The starting design is a 119-residue nanobody (VHH), modelled with all three complementarity-determining regions (CDRs) against a patch of helix and loops on bacterial thioredoxin.

Target sequence: MSTVNVTDSSLEQVIQNNKLVLLDFWAPWCGPCRIIGPILEQLADELGSEVLVAKLNVDDNQLSAAKYRIQGIPTLKLFHNGKEVETFVGVQPLQTLKSAIKQYV

Starting binder sequence: EVQLVESGGGVVQPGGSLRLSCAASGSSISTYYLYWYRQAAGIERELIATINSSGKGGYVDSVKGRFTISRDNSENTMYLQMNSLRAEDTGLYYCAATNIAIIGPPFYWGQGTLVTVSS

Co-folded model of the target and the binder:
Amino acid sequence: MSTVNVTDSSLEQVIQNNKLVLLDFWAPWCGPCRIIGPILEQLADELGSEVLVAKLNVDDNQLSAAKYRIQGIPTLKLFHNGKEVETFVGVQPLQTLKSAIKQYV
Amino acid sequence: EVQLVESGGGVVQPGGSLRLSCAASGSSISTYYLYWYRQAAGIERELIATINSSGKGGYVDSVKGRFTISRDNSENTMYLQMNSLRAEDTGLYYCAATNIAIIGPPFYWGQGTLVTVSS
Repeated sequence: MSTVNVTDSSLEQVIQNNKLVLLDFWAPWCGPCRIIGPILEQLADELGSEVLVAKLNVDDNQLSAAKYRIQGIPTLKLFHNGKEVETFVGVQPLQTLKSAIKQYV
Repeated sequence: EVQLVESGGGVVQPGGSLRLSCAASGSSISTYYLYWYRQAAGIERELIATINSSGKGGYVDSVKGRFTISRDNSENTMYLQMNSLRAEDTGLYYCAATNIAIIGPPFYWGQGTLVTVSS
């Protein structure tokens, strides 16, 4: 229903245990991350039964940011059946994210 | 812009300890994410430890519990305390940095310091 926080220690388990995960790499100091936050909450409200919307704070979870080669925030990654299938860099409109998710439902 | 120089490498027996230092100049490390990487012969350079601007450390499984990363902003220096060293810890150790406003692979690199763990 709402977004889920993940960490370096929980991220792999979450990706592997959920059919579809949209992962937001963000940081508290990131201005644009404040714009996409409400969009992700709305996405979770509308499609939360079809996708797990997760957030990873890169300030506290640098290992995961390095593992996924994040080169700017916000960055969104879509995982389907444990595999990375889409990357979105920067603020994204809600409909862009919904359309991408619907391709895997 | 920051320049990084590692020191403290050497030869040590298995089970021993070493403390590596990464001295920074040109900028304060207070605004940087900092990293330790290592490279064994014939292997790609691998990330082993991270530390954020507030001093929170992260570790890959192979070093967790044995290595401790720290930073001292007043000395403009980062450290890696390596305990319970094993032969597989042998390699060239690099400190690295990127500005906290830029997320991605480290942009600034030291020259490396050699750690040899041998019987």

Numbering is sequential along each chain and follows no antibody scheme. Binder Tyr33 in CDR1 and Asn52 in CDR2 make hydrogen bonds around target Asp59, Asp60 and Gln62, while binder Leu47 and Thr50 rest on target Leu63. From CDR3, Ile103 reaches a hydrophobic cluster that includes target Trp29. All structures and outcomes here are computed predictions, and no binding has been measured. Each variant is built from and compared with the reference, the best design so far.

The binder with p.Lys56Val and p.Tyr59Ala in CDR2 and p.Ile100Gln in CDR3 is expected to bind less avidly than the reference. Originally, Lys56 lies against target Asp60, and the other two residues graze target Leu63 and Trp29. Losing a positive charge beside a carboxylate may contribute, but the variant cannot be placed reliably enough to tell.

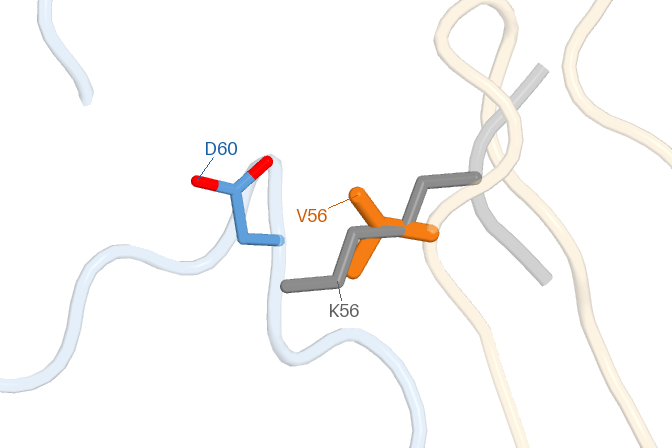
The site of p.Lys56Val beside target Asp60, with the old side chain in gray, the new one in orange and the target in blue. Only one of the repeated predictions is pictured each time, with dashes for its possible hydrogen bonds; only those that persist from model to model count as bonds in the text.

As a result of p.Thr50Leu and p.Gly58Arg in CDR2 and p.Pro105Asn in CDR3, predicted affinity decreases sharply. In the reference, the two small CDR2 residues face target Leu63, and Pro105 leans on target Gln71. No dependable complex emerges for the variant, so crowding against the helix is only a possible cause.

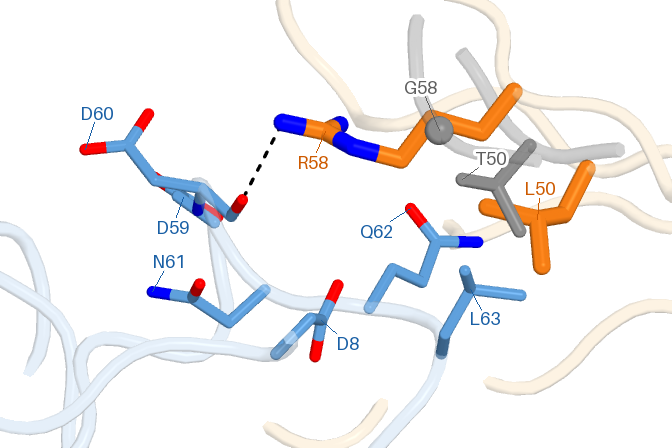
Substitutions p.Gly58Arg and p.Thr50Leu near target Asp60, Gln62 and Leu63.

The CDR3 variant with p.Ile100Arg and p.Ile102Gly is predicted to bind about as well as the reference, and is not retained. Position 100 gives up its faint contact with target Trp29, but binder Ala101 settles against that residue, and Gly102 brushes target Gln62 and Ala65. These small exchanges may cancel out.

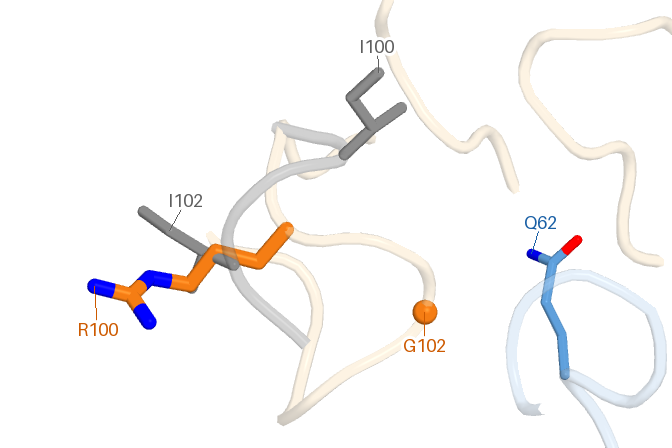
Substitutions p.Ile102Gly and p.Ile100Arg near target Gln62, with the old binder overlaid on the new pose.

Relative to the reference, p.Tyr33Lys, p.Asn52His and p.Gly104Ile, one in each CDR, seem to strongly disfavor predicted complex formation. Binder Tyr33 and Asn52 supply the hydrogen bonds to target Asp59, Asp60 and Gln62, while Gly104 skims target Ile70 and Gln71. The new arrangement is uncertain, but differently shaped donors may fail to reproduce that polar network.

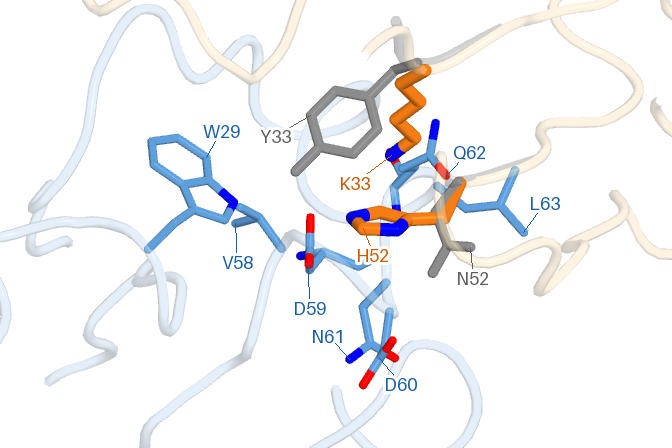
Substitutions p.Tyr33Lys and p.Asn52His, overlaid on the earlier pose, with target Asp59, Asp60 and Gln62.

Together, p.Gly58Phe in CDR2 and p.Ile103Ser in CDR3 seem to diminish computed affinity greatly. Binder Ile103 sits among target Trp29, Val58, Ile70 and Ile73, a nonpolar site that serine would fill poorly. The phenyl ring introduced near target Leu63 could also interfere, and the variant finds no convincing placement.

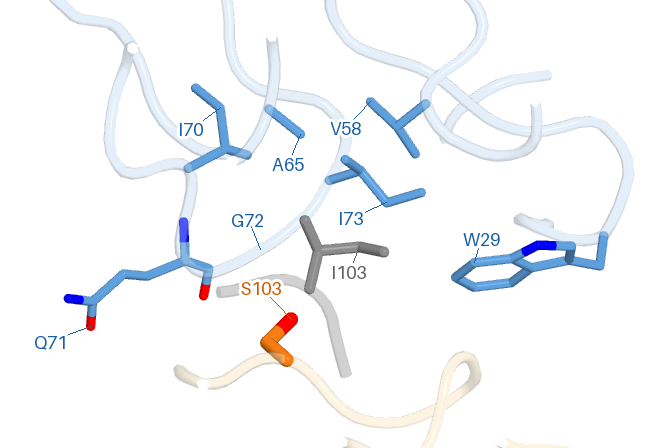
Substitution p.Ile103Ser, overlaid on the earlier pose, among target Trp29, Val58, Ile70 and Ile73.

The binder with p.Thr50Gln, p.Gly58Ile and p.Ile103Asn is expected to bind far less avidly than the reference. This set also enlarges residues facing the target helix while offering the hydrophobic cluster a polar group. Either could be costly, although the new contacts cannot be trusted enough to choose between them.

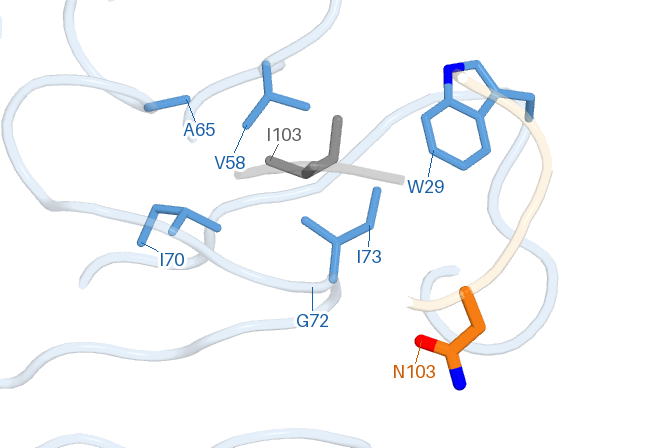
Substitution p.Ile103Asn, overlaid on the earlier pose, with target Trp29, Val58, Ile70 and Ile73.

With p.Tyr33Thr, p.Tyr59Pro and p.Ile100Met, expected affinity falls steeply. Threonine is probably too short to copy the hydrogen bond from binder Tyr33 to target Asp59, and proline may distort the CDR2 backbone near target Leu63. Without a reliable complex, neither explanation can be confirmed.

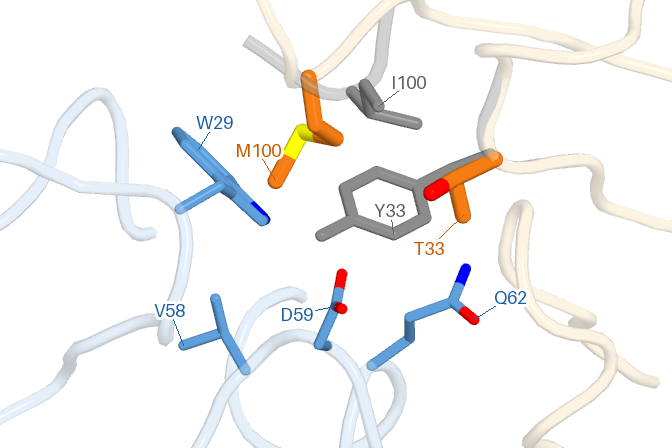
Substitutions p.Ile100Met and p.Tyr33Thr, overlaid on the earlier pose, near target Trp29, Asp59 and Gln62.

The p.Thr50Gln variant is predicted to bind much less avidly than the reference. Binder Thr50 fits against target Gln62 and Leu63, and replacing it is enough to leave the binding mode undefined. Since the variant containing Leu50 also fares badly, the limit is plausibly one of size more than polarity.

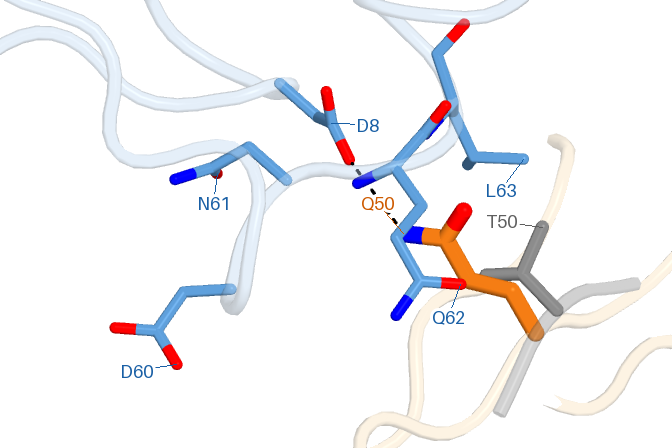
Substitution p.Thr50Gln beside target Gln62 and Leu63.

Relative to the reference, the CDR3 substitutions p.Ile100Arg, p.Ala101Ser and p.Pro105Val seem to favor modelled complex formation, and all three are carried forward. Arg100 now lies against target Trp29, whose indole ring suits a cationic partner. Val105 keeps the proline's contact with target Gln71 and adds target Arg69. Ser101 only grazes that glutamine, and binder Ile103 loses target Ile70. Broader packing may explain the gain, but no single substitution can be credited.

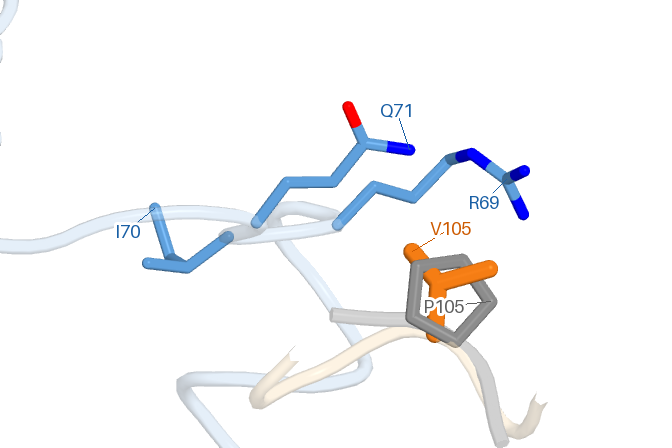
Substitution p.Pro105Val beside target Arg69, Ile70 and Gln71.

On this new reference, p.Ile102Gly in CDR3 seems to enhance predicted affinity, and it is kept. Glycine itself hardly meets the target, but its neighbor Ile103 regains target Ile70 and adds target Gln71, perhaps because the loop bends more freely. The same substitution brings no gain when paired only with Arg100, so its value appears to depend on the surrounding loop.

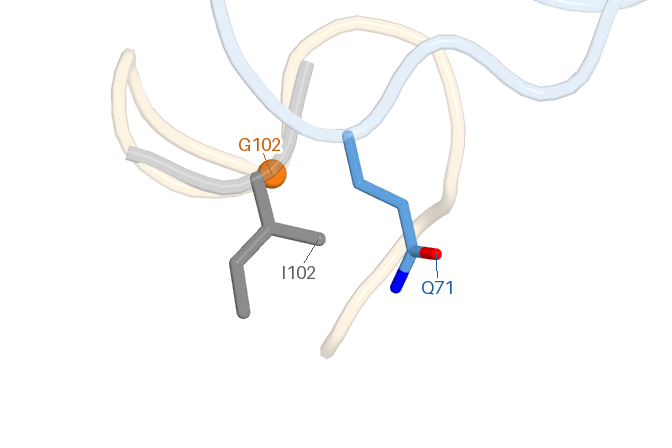
Substitution p.Ile102Gly near target Gln71.

The binder with p.Thr50Leu, p.Tyr59Leu and p.Arg100Met is expected to bind far less avidly than the reference. It removes the cation beside target Trp29 and alters two residues facing target Leu63. Its orientation is unresolved, but the outcome agrees with the other variants that enlarge binder position 50.

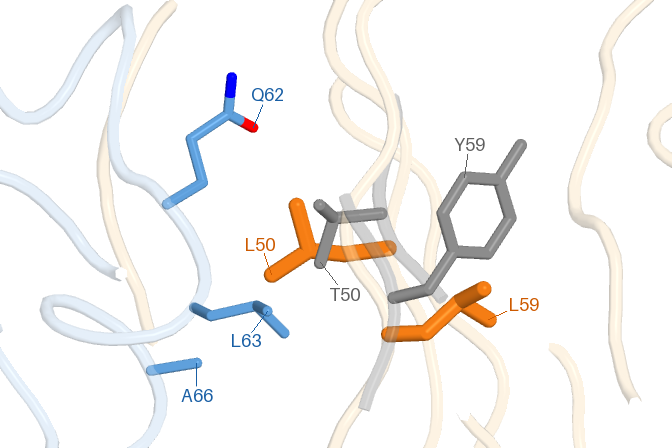
Substitutions p.Thr50Leu and p.Tyr59Leu near target Gln62, Leu63 and Ala66.

As a result of p.Tyr33Gln in CDR1, computed affinity decreases substantially. Glutamine still meets target Gln62 but loses both the hydrogen bond and the packing with target Asp59. Binder Thr50 also leaves target Leu63, and binder Arg100 and Ile103 leave target Trp29, which Ser101 contacts instead. The aromatic ring may therefore help position the wider interface.

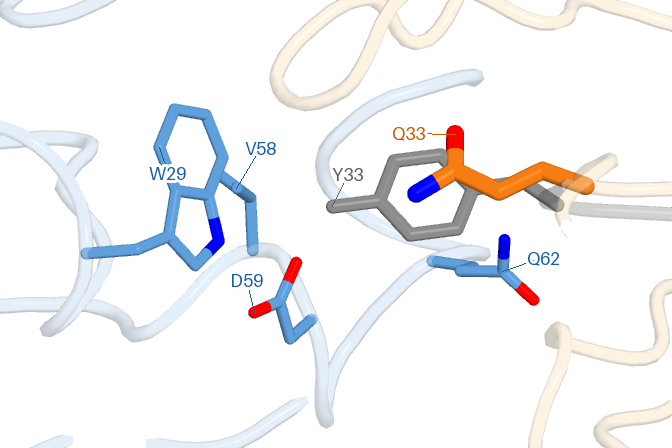
Substitution p.Tyr33Gln with target Trp29, Val58, Asp59 and Gln62.

The variant with p.Thr98Ser and p.Phe107Gln, toward either end of CDR3, is predicted to bind more avidly than the reference, and replaces it. Neither position contacts the target consistently before or after, so the effect is presumably indirect. Binder Tyr33 gains a hydrogen bond to target Trp29, while the backbone of binder Leu34 bonds to target Gln62 and binder Tyr35 rests against it. In exchange, binder Asn52 loses its bond to the backbone of target Asp59, and binder Lys56 and Ile103 part from target Asp60 and Ile70, respectively.

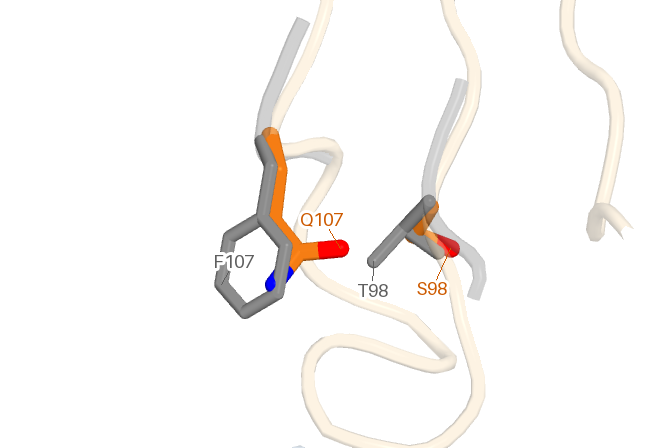
Substitutions p.Thr98Ser and p.Phe107Gln, with no target residue near enough to be drawn.

Relative to the reference, p.Tyr33Asn, p.Ile103Phe and p.Val105Gln seem to heavily disfavor predicted complex formation. Phe103 reaches more of the target loop and Gln105 bonds to the backbone of target Ile70, but binder Gly104 loses its own bond to that backbone. The tyrosine's hydrogen bonds and the valine's packing also disappear. Wider contact at one position evidently need not improve the whole.

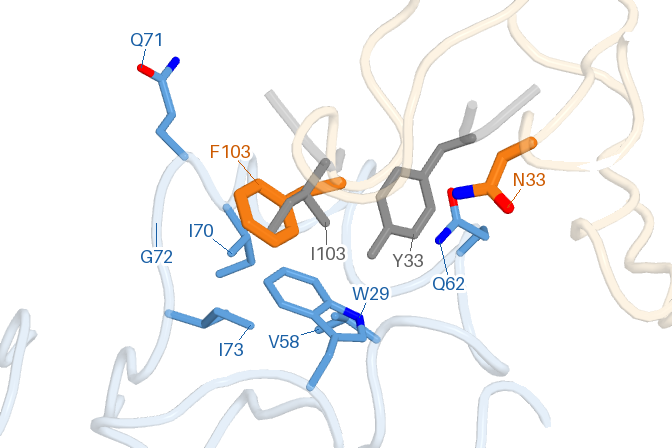
Substitutions p.Ile103Phe and p.Tyr33Asn among target Trp29, Gln62, Ile70 and Ile73.

Alone, p.Tyr59Ala in CDR2 seems to diminish modelled affinity. Both side chains merely brush target Leu63, so the local contact explains little. However, binder Tyr33 loses its bond to target Trp29, and binder Leu34 and Tyr35 disengage from target Gln62, suggesting that Tyr59 indirectly supports the seating of CDR1.

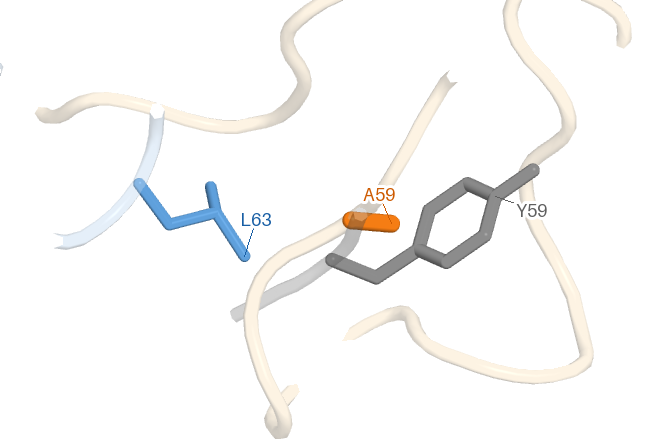
Substitution p.Tyr59Ala near target Leu63.

The binder with p.Gly104Leu in CDR3 is expected to bind much less avidly than the reference. Leucine reaches target Trp29, Val58 and Ile70, but the main-chain hydrogen bond moves from target Ile70 to Gln71. Binder Leu34, Tyr35 and Thr50 lose contacts with the target helix, so accommodating the side chain probably displaces the binder.

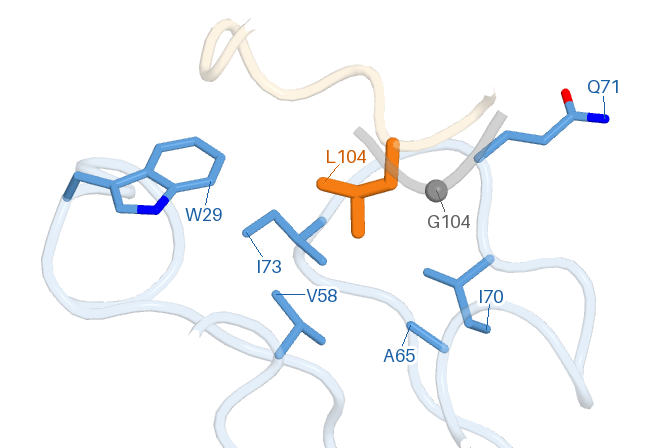
Substitution p.Gly104Leu near target Trp29, Val58, Ile70 and Gln71, with the old binder overlaid on the new pose.

With p.Tyr33Asn by itself, predicted affinity decreases. Asparagine keeps contact with target Gln62 but makes neither of the tyrosine's hydrogen bonds to target Trp29 and Asp59. New bonds from binder Asn52 and Lys56 to the target backbone may cushion the loss. The decline is smaller than when Phe103 and Gln105 accompany it, implying that one or both add a cost.

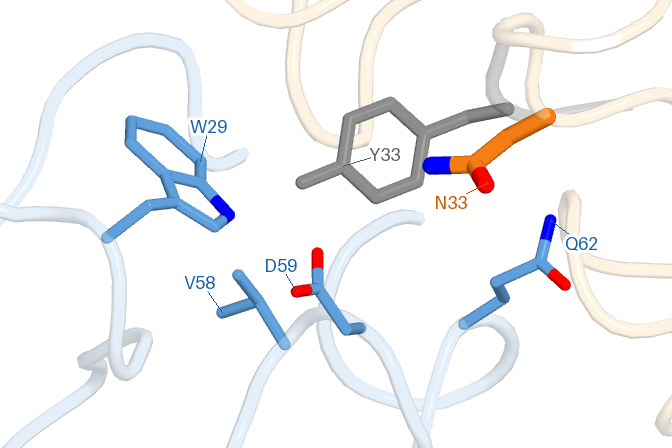
Substitution p.Tyr33Asn with target Trp29, Val58, Asp59 and Gln62.

The CDR3 variant with p.Gly102Tyr and p.Val105Gly is predicted to bind far less avidly than the reference. Neither new residue holds a contact with the target, so the valine's packing against target Arg69 and Gln71 goes unreplaced. CDR1 also loses contacts with target Trp29 and Gln62, perhaps because a reshaped CDR3 shifts the binder.

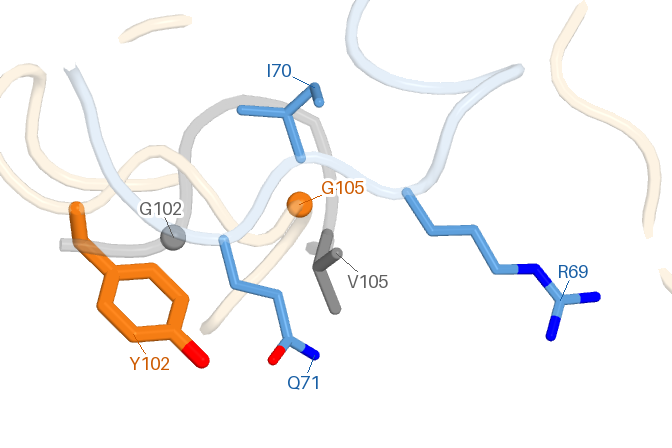
Substitutions p.Val105Gly and p.Gly102Tyr near target Arg69, Ile70 and Gln71.

The best design overall carries p.Thr98Ser, p.Ile100Arg, p.Ala101Ser, p.Ile102Gly, p.Pro105Val and p.Phe107Gln, all in CDR3. Its interface is modelled with confidence, and it is predicted to bind far more avidly than the starting design.

Final binder sequence: EVQLVESGGGVVQPGGSLRLSCAASGSSISTYYLYWYRQAAGIERELIATINSSGKGGYVDSVKGRFTISRDNSENTMYLQMNSLRAEDTGLYYCAASNRSGIGVPQYWGQGTLVTVSS

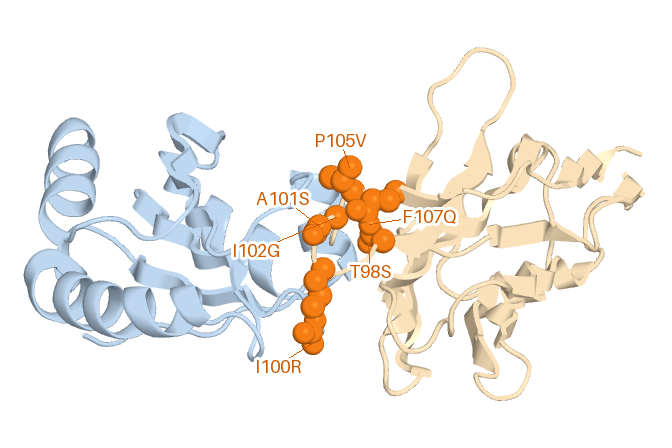
The whole final complex, with the target in pale blue, the binder in pale orange and side chains that differ from the start as orange spheres.

The predictions favor a binder that engages two adjoining parts of thioredoxin at once. Around the target helix, they favor tyrosine at binder position 33, whose ring provides packing and whose hydroxyl can both donate and accept hydrogen bonds, suiting target Asp59 and Trp29. The backbones of binder Leu34 and Asn52 bond to target Gln62, with binder Tyr35 alongside, while framework Leu47 and a compact Thr50 cover target Leu63. Binder Tyr59 appears worth keeping despite its marginal contact.

Along the target loops, the favored binder places a hydrophobic Ile103 among target Trp29, Val58 and Ile73, and keeps Gly104 for a main-chain bond to target Ile70. Binder Arg100 and Val105, introduced together, extend the packing to either side, and Gly102 seems to let the loop settle. The predictions argue against replacing binder Tyr33, enlarging positions 50 or 104 and, on the weaker evidence of combined substitutions, enlarging Gly58 or making position 103 polar. Extra contacts in the hydrophobic cluster are not expected to help if they cost the binder its hold on the helix.